# Mutating a helical minibinder against a bacterial anti-sigma factor antagonist

Target, a bacterial anti-sigma factor antagonist or one domain of it: MTITEETANDVSILTIKGNIMGGPDAEVFYNKVKSLIDANQRKIVLDLSGVKLMNSSGLGILIKSLKPVKESGGDFHLANISEKIDSLFMITKLYTVFSTFDTVADATKAFQGK

Starting binder, 78 residues: SIENFIEDMQTVLEVAAEAIKEGTYDDKRYRRLFIAFLKSARDEVEDGIEQTDDEDDIEILRELVKRIDKMLDKARKQ

Structure prediction before any mutation:
């Protein structure tokens, strides 16, 4: 898993490439999220267009990372989720805690006015 | 670390337990996906057991397998 970051209109866009699995991926992701929180970058878009596989522990990484972001006054907006992930979010009701969007542009625009 | 894996898996299984309690997978399209998700989680936990020698961690991981097996039994009966 690799993470690239760019900033657009005070929104931090994290592009994920590769698989999201437990173990080393958890540390990489938590450290990136912590660095954004420490820098008061509270508007985060997670671009999942490059994610081929996400296992159960990978989903756990996303769920666990949301709480400290929300507690800092920020939020995650998810973009480009696959049909499998979409259906799983429906089953687990994760749409009640994650805001999801078709595109990065839409996910970014949703922070405007905040 | 195996401890971070355990925490991540525990978080996911709490979410899965709510889906079982509410029956949100009780749709033909979703049931197969939910069962596949639970089977994948079970395989990840079994791999975790193989990757550690810590007896306390192994005990926790074995309890997670038992918990997933109970969830699978419930998901298959509907």
């Amino acid at each position: 898993m690799t993470i690239t970051e760019e900033t657009a209109n005070d929104v931090s866009i994290l592009t994920i490439k590769g698989n999201i699995m437990g173990g080393p991926d958890a540390e990489v992701f938590y450290n990136k999220v912590k660095s954004l929180i420490d820098a008061n970058q509270r508007k985060i878009v997670l671009d999942l267009s490059g994610v081929k596989l996400m296992n159960s522990s990978g989903l756990g990484i996303l769920i666990k990372s949301l709480k400290p972001v929300k507690e800092s006054g920020g939020d995650f907006h998810l973009a480009n989720i696959s049909e499998k992930i979409d259906s799983l979010f429906m089953i687990t009701k994760l749409y009640t805690v994650f805001s999801t969007f078709d595109t990065v542009a839409d996910a970014t625009k949703a922070f405007q006015g905040k | 670390s195996i401890e971070n894996f355990i925490e991540d898996m525990q978080t996911v299984l709490e979410v899965a337990a709510e889906a079982i309690k509410e029956g949100t997978y009780d749709d033909k399209r979703y049931r197969r996906l939910f069962i596949a998700f639970l089977k994948s989680a079970r395989d990840e936990v079994e791999d975790g057991i193989e990757q550690t020698d810590d007896e306390d961690d192994i005990e926790i991981l074995r309890e997670l397998v038992k918990r997933i097996d109970k969830m699978l039994d419930k998901a298959r009966k509907q």

## The site

The binding site is mostly helical. One part runs from target Asn55, in a loop, into a helix bearing Ser56, Ser57, Leu59, Gly60, Ile61, Ile63 and Lys64, with Ala26, Glu27 and Tyr30 nearby. The other part includes target Leu88, Ile91, Thr92, Lys93 and Leu94.

The binder has three helices and meets the target with the first two and the loop between them. On helix 1, binder Phe5 rests against target Ser57, and binder Val12 against target Ser56 and Leu59. On helix 2, binder Phe34 meets target Ile91, while binder Phe37 spans target Ser56, Leu59 and Leu88.

All structures and binding outcomes here are computational estimates, and none has been measured. Each design is made from the best one so far, called the incumbent, and is compared with it.

## Design 1: E44S

Binder Glu44, on helix 2, lies against target Asn55 and Ser56. It hydrogen-bonds to Asn55 and Ser57 and to the backbone of Ser56 and Ser57. This mutation shortens it to serine.

The predicted effect is strongly negative, and the starting design remains the incumbent. The variant cannot be placed reliably on the target. Backbone NH groups at the start of a helix are good partners for a carboxylate, and serine probably lacks both the reach and the charge to engage them here.

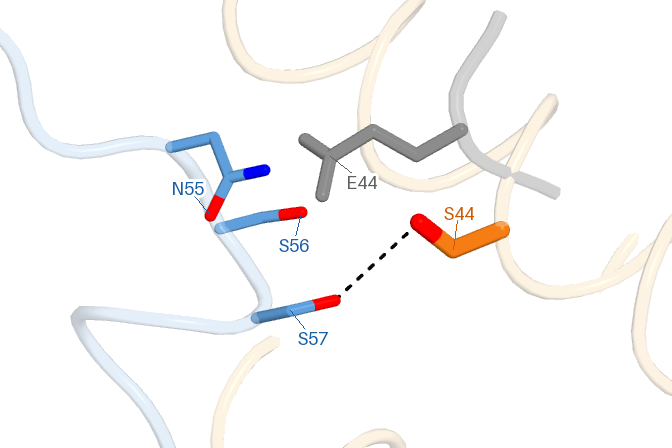
E44S beside target Asn55, Ser56 and Ser57, with the old side chain in gray, the new one in orange and target residues in blue. Dashes in these pictures mark polar contacts in a single prediction; only those that persist from model to model count as bonds in the text.

## Design 2: A41Y

Binder Ala41 sits about a turn from Glu44 on helix 2 and only grazes target Ser56. Tyrosine replaces its methyl group with a large aromatic side chain.

This design underperforms in silico and is set aside. No dependable binding arrangement emerges, so there are no new contacts to examine. One plausible reading is that the ring does not fit: a residue that makes little contact need not have empty space beside it.

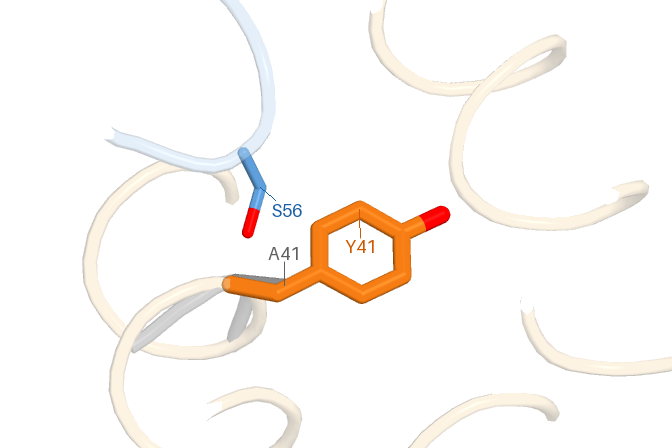
A41Y laid onto the incumbent's pose, next to target Ser56.

## Design 3: D8A/Y30E/L72I

Binder Asp8, on helix 1, hydrogen-bonds to target Tyr30, touches Gly60 and forms a salt bridge with Lys64. The binder's own Tyr30, on helix 2, lies against target Ser87, Met90 and Ile91. Binder Leu72, on helix 3, has no lasting contact with the target.

Together the mutations have a positive predicted effect, and all three enter the incumbent. Ala8 nestles against target Ser57, Gly60 and Ile61, Glu30 just brushes Ile91, and Ile72 stays out of the interface. Elsewhere, binder Val15 shifts from target Thr92 to Ile63. Target Lys93 gains contact with binder Ala19 and stops packing against binder Glu22, while binder Thr24 moves its hydrogen bond from the backbone of target Ile91 to Lys93.

A small nonpolar residue may suit the surface at target Gly60 better than a carboxylate, which is costly to strip of water. Because the mutations arrive together, however, none can be credited alone.

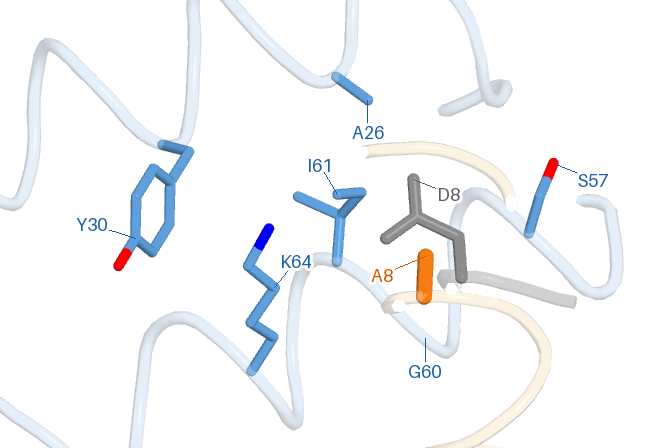
D8A among target Ala26, Tyr30, Ser57, Gly60, Ile61 and Lys64.

## Design 4: T11A

One turn further along helix 1, binder Thr11 contacts target Ile63. Alanine removes its hydroxyl group and its branching.

The variant outperforms the incumbent in silico and replaces it. Ala11 still touches Ile63, while binder Asn4 loses a hydrogen bond to target Glu27 and binder Met9 loses contact with target Ser56. These contacts do not explain the gain. Alanine favors helices more than threonine does, so a steadier helix 1 is one possibility.

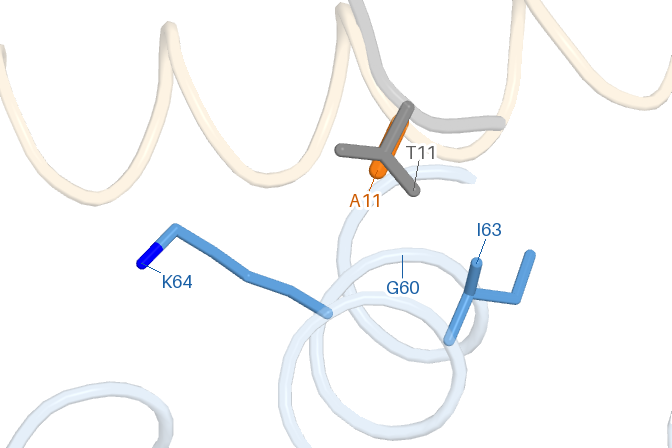
T11A with target Gly60, Ile63 and Lys64.

## Design 5: N4D

Binder Asn4, near the start of helix 1, now makes only glancing contact with target Ala26, Glu27 and Tyr30. Aspartate has a similar shape but carries a negative charge.

Here the predicted effect is negative, so Asn4 stays. Asp4 skims target Ala26, Tyr30 and Lys64. Binder Met9 regains target Ser56, and binder Val15 picks up target Val97, which shows that added contacts need not mean a better design. Repulsion from target Glu27 may be responsible.

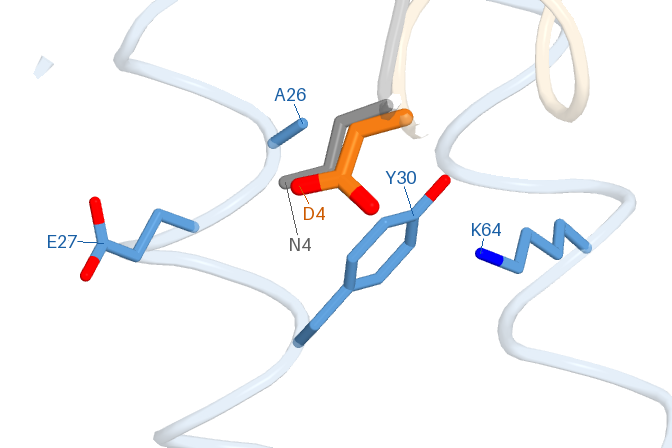
N4D near target Ala26, Glu27, Tyr30 and Lys64.

## Design 6: V15H

Binder Val15, on helix 1, sits against the hydrophobic side chains of target Ile63 and Leu94. It becomes histidine, which is larger and more polar.

In silico, histidine outperforms valine, and the mutation is carried forward. His15 keeps both contacts and adds a hydrogen bond to the backbone of target Thr92. The likely advantage is that an imidazole ring can lie against nonpolar side chains while one of its nitrogens satisfies a polar group at the edge of the patch.

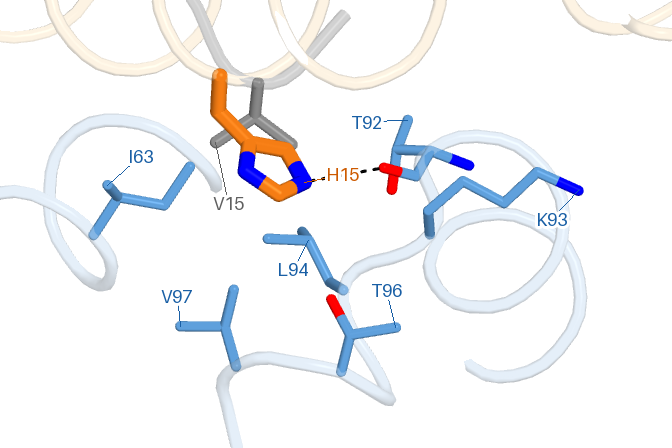
V15H with target Ile63, Thr92, Lys93, Leu94, Thr96 and Val97.

## Design 7: E44L

In the incumbent, binder Glu44 hydrogen-bonds to target Asn55, Ser56 and Ser57, including the backbone of both serines. Leucine offers comparable bulk without any polar group.

The design underperforms by a wide margin in silico and is dropped. As with serine, modelling finds no trustworthy placement on the target. Filling the space appears insufficient, presumably because leucine cannot supply the hydrogen bonds these target groups need.

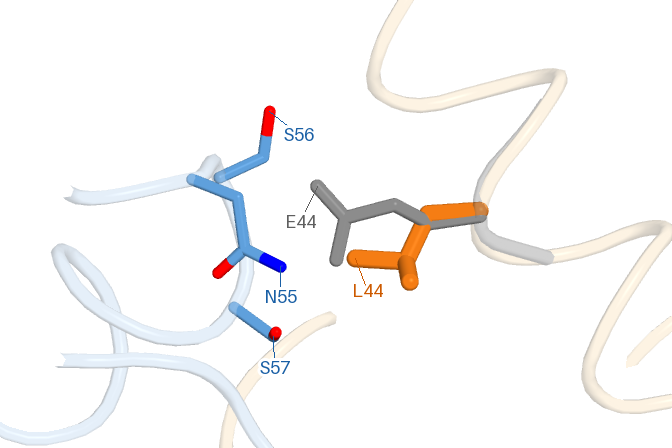
E44L laid onto the incumbent's pose, with target Asn55, Ser56 and Ser57.

## Design 8: E44R

The same binder glutamate, with its hydrogen bonds to target Asn55, Ser56 and Ser57, now becomes arginine, which is long, polar and positively charged.

The predicted effect is again strongly negative, and Glu44 is retained. Arg44 makes only faint contact with those residues. Other interactions appear without making up the loss: binder Asn4 and the backbone of binder Ser1 hydrogen-bond to target Glu27, and binder Glu30 forms a salt bridge with target Lys93.

Arginine's side chain donates hydrogen bonds, whereas glutamate's accepts them. Taken with serine and leucine, this suggests that the site calls for a negatively charged acceptor with enough reach.

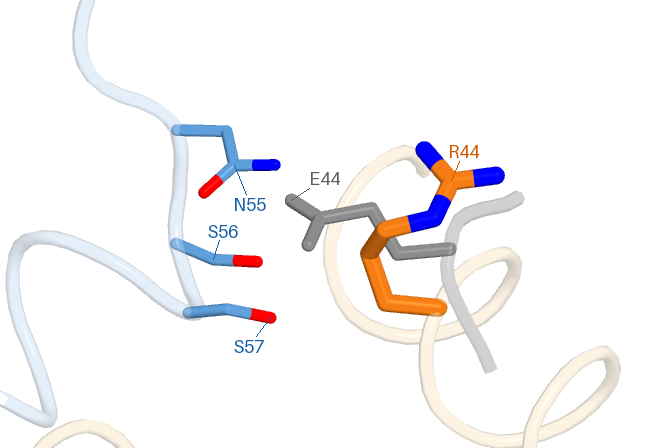
E44R beside target Asn55, Ser56 and Ser57.

## Design 9: E55P

Binder Glu55 lies at the beginning of helix 3 and makes no sustained contact with the target. Proline restricts the backbone at this position.

The predicted effect is neutral, leaving the incumbent in place. Pro55 is also clear of the target, although binder Ala19 loses contact with target Lys93 and binder Glu30 with target Ile91. Proline is often tolerated in the first turn of a helix, which may apply here.

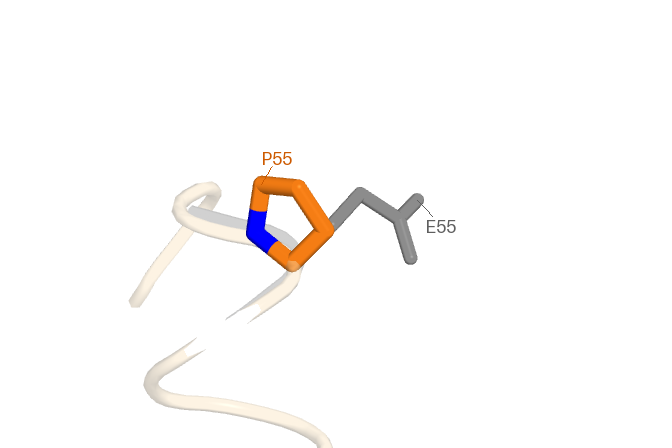
E55P, with no target residue close enough to be drawn.

## Design 10: A19L

Binder Ala19, toward the end of helix 1, touches target Lys93. Leucine extends the nonpolar side chain.

This design outperforms the incumbent in silico and takes its place. Leu19 contacts both Thr92 and Lys93 of the target. Binder Thr24 also settles against Lys93, and binder Glu30 trades its contact with target Ile91 for a salt bridge to that lysine. Leucine probably fills space that alanine leaves open, and it may steady the lysine's hydrocarbon stem so that the charged tip can pair with Glu30.

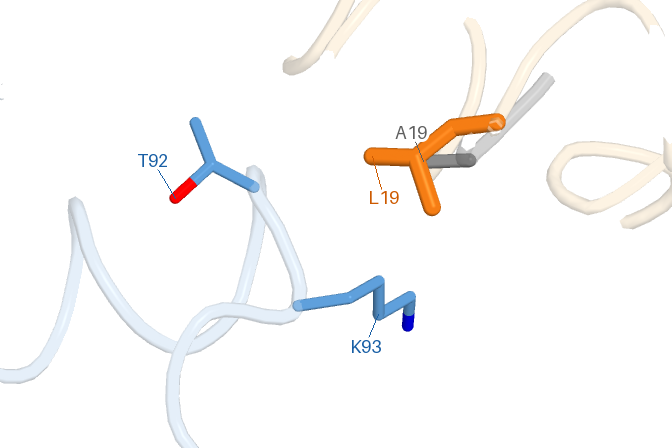
A19L with target Thr92 and Lys93.

## Design 11: E22N

Binder Glu22, at the end of helix 1, pairs with target Lys93 in the starting design but has no regular target partner in the incumbent. Asparagine shortens it and removes the charge.

The two designs perform about equally in silico, so Glu22 stays. Asn22 finds no target partner either. The charge here seems dispensable, perhaps because binder Glu30 now pairs with Lys93.

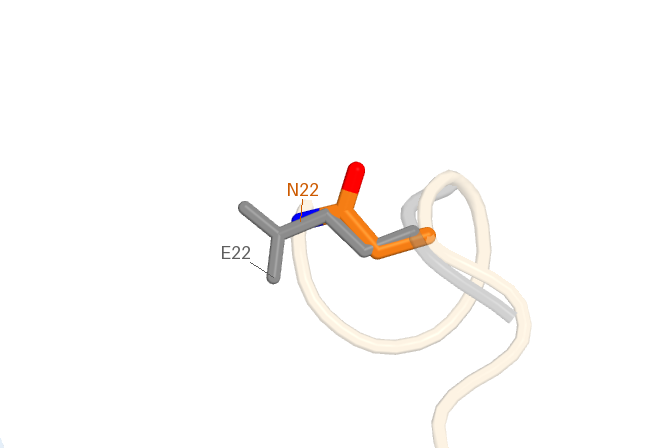
E22N, with no target residue within drawing distance.

## Design 12: D26P/L33D/K66A

Binder Asp26, in the loop after helix 1, and binder Lys66, on helix 3, do not consistently touch the target. Binder Leu33, on helix 2, leans against target Ile91.

The combined predicted effect is neutral, and none of the mutations is kept. Asp33 still reaches Ile91, while Pro26 and Ala66 remain outside the interface. Each change may be harmless, though opposing effects could also cancel.

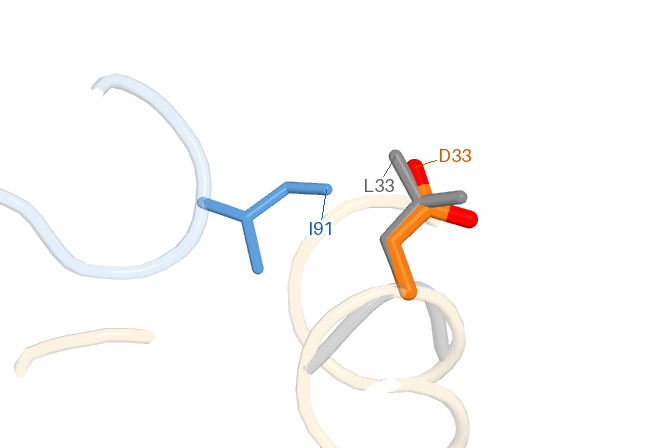
L33D, one mutation of D26P/L33D/K66A, beside target Ile91.

## Design 13: L33D

Binder Leu33, in contact with target Ile91, now becomes aspartate with no accompanying mutation.

The variant is level with the incumbent in silico and is not adopted. Asp33 again maintains the contact, so the other mutations in the previous design are unlikely to be masking a penalty. Position 33 probably lies at the rim of the interface, where a carboxylate can stay in water.

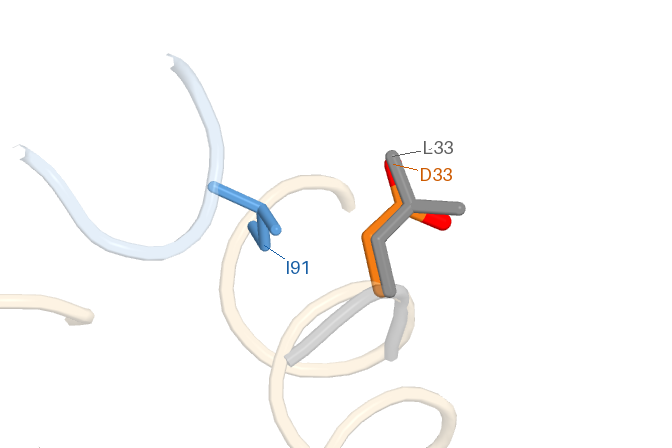
L33D as a single mutation, beside target Ile91.

## Design 14: Y25L

Binder Tyr25, in the loop between helices 1 and 2, rests on target Ile91 and hydrogen-bonds to its backbone. Leucine has neither the ring nor the hydroxyl.

Predicted performance is essentially unchanged, and Tyr25 remains. Leu25 has no persistent target contact, and binder Thr24 no longer lies against target Lys93. The contacts do not explain why these losses cost so little.

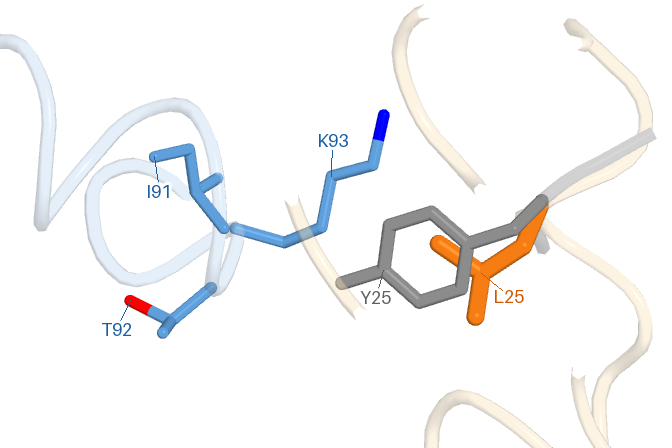
Y25L near target Ile91, Thr92 and Lys93.

## Design 15: E46L

Binder Glu46, on helix 2, has no stable contact with the target. Leucine makes the position hydrophobic.

The mutation is neutral in silico and is left out. Leu46 does not engage the target either. The contrast with E44L probably reflects helical geometry, since residues two positions apart point in nearly opposite directions.

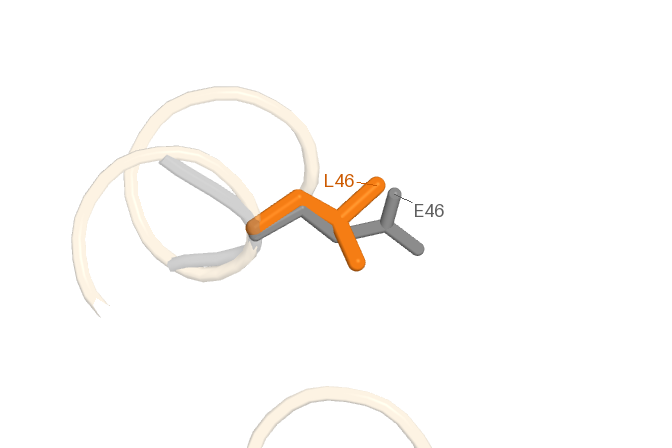
E46L, with no target residue near enough to show.

## Design 16: K74Q

Binder Lys74, late in helix 3, lies outside the interface. Glutamine keeps it polar but removes its charge.

With a neutral predicted effect, this design leaves the incumbent unchanged. Gln74 likewise makes no lasting target contact, which probably explains the result.

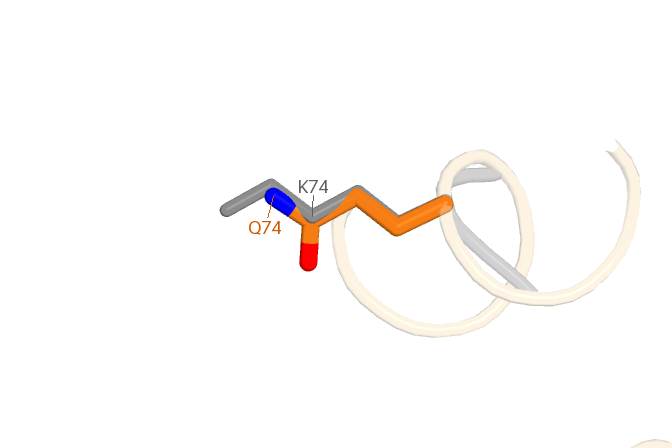
K74Q, with no target residue in drawing range.

## The resulting binder

The overall best is design 10, which carries D8A/T11A/V15H/A19L/Y30E/L72I. It far outperforms the starting design in silico, and its interface is predicted with confidence.

Its sequence: SIENFIEAMQAVLEHAAELIKEGTYDDKRERRLFIAFLKSARDEVEDGIEQTDDEDDIEILRELVKRIDKMIDKARKQ

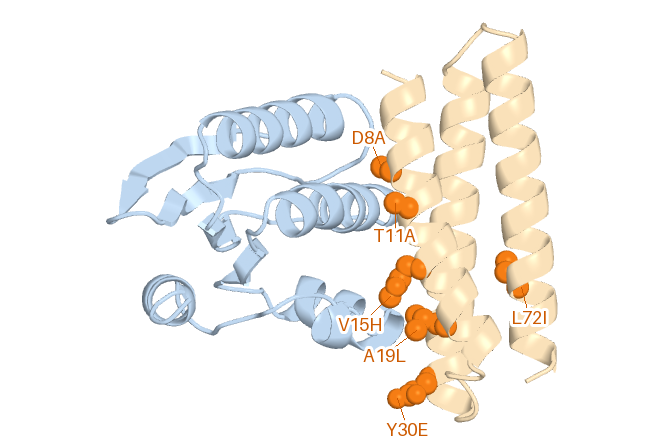
The whole final complex, with the target in pale blue, the binder in pale orange and side chains that differ from the start as orange spheres.

## What this target wants from a binder

Most clearly, the predictions favor glutamate at binder position 44, hydrogen-bonded to target Asn55, Ser56 and Ser57. Along helix 1, they favor small side chains facing target Gly60: alanine at 11 and, with less certainty because it is never tested alone, at 8. Further along they favor larger ones, with His15 joining target Ile63, Leu94 and the Thr92 backbone, and Leu19 covering Thr92 and Lys93.

Binder Glu30 supplies a modelled salt bridge to target Lys93, though its separate value is unknown. Binder Phe5, Met9, Val12, Phe34 and Phe37 provide nonpolar packing, but no design tests them. The substitutions tried at binder positions 22, 25, 33, 46, 55 and 74 make little predicted difference.

The predictions argue against serine, leucine or arginine at binder position 44, a bulky ring in place of Ala41, and aspartate at position 4, close to target Glu27.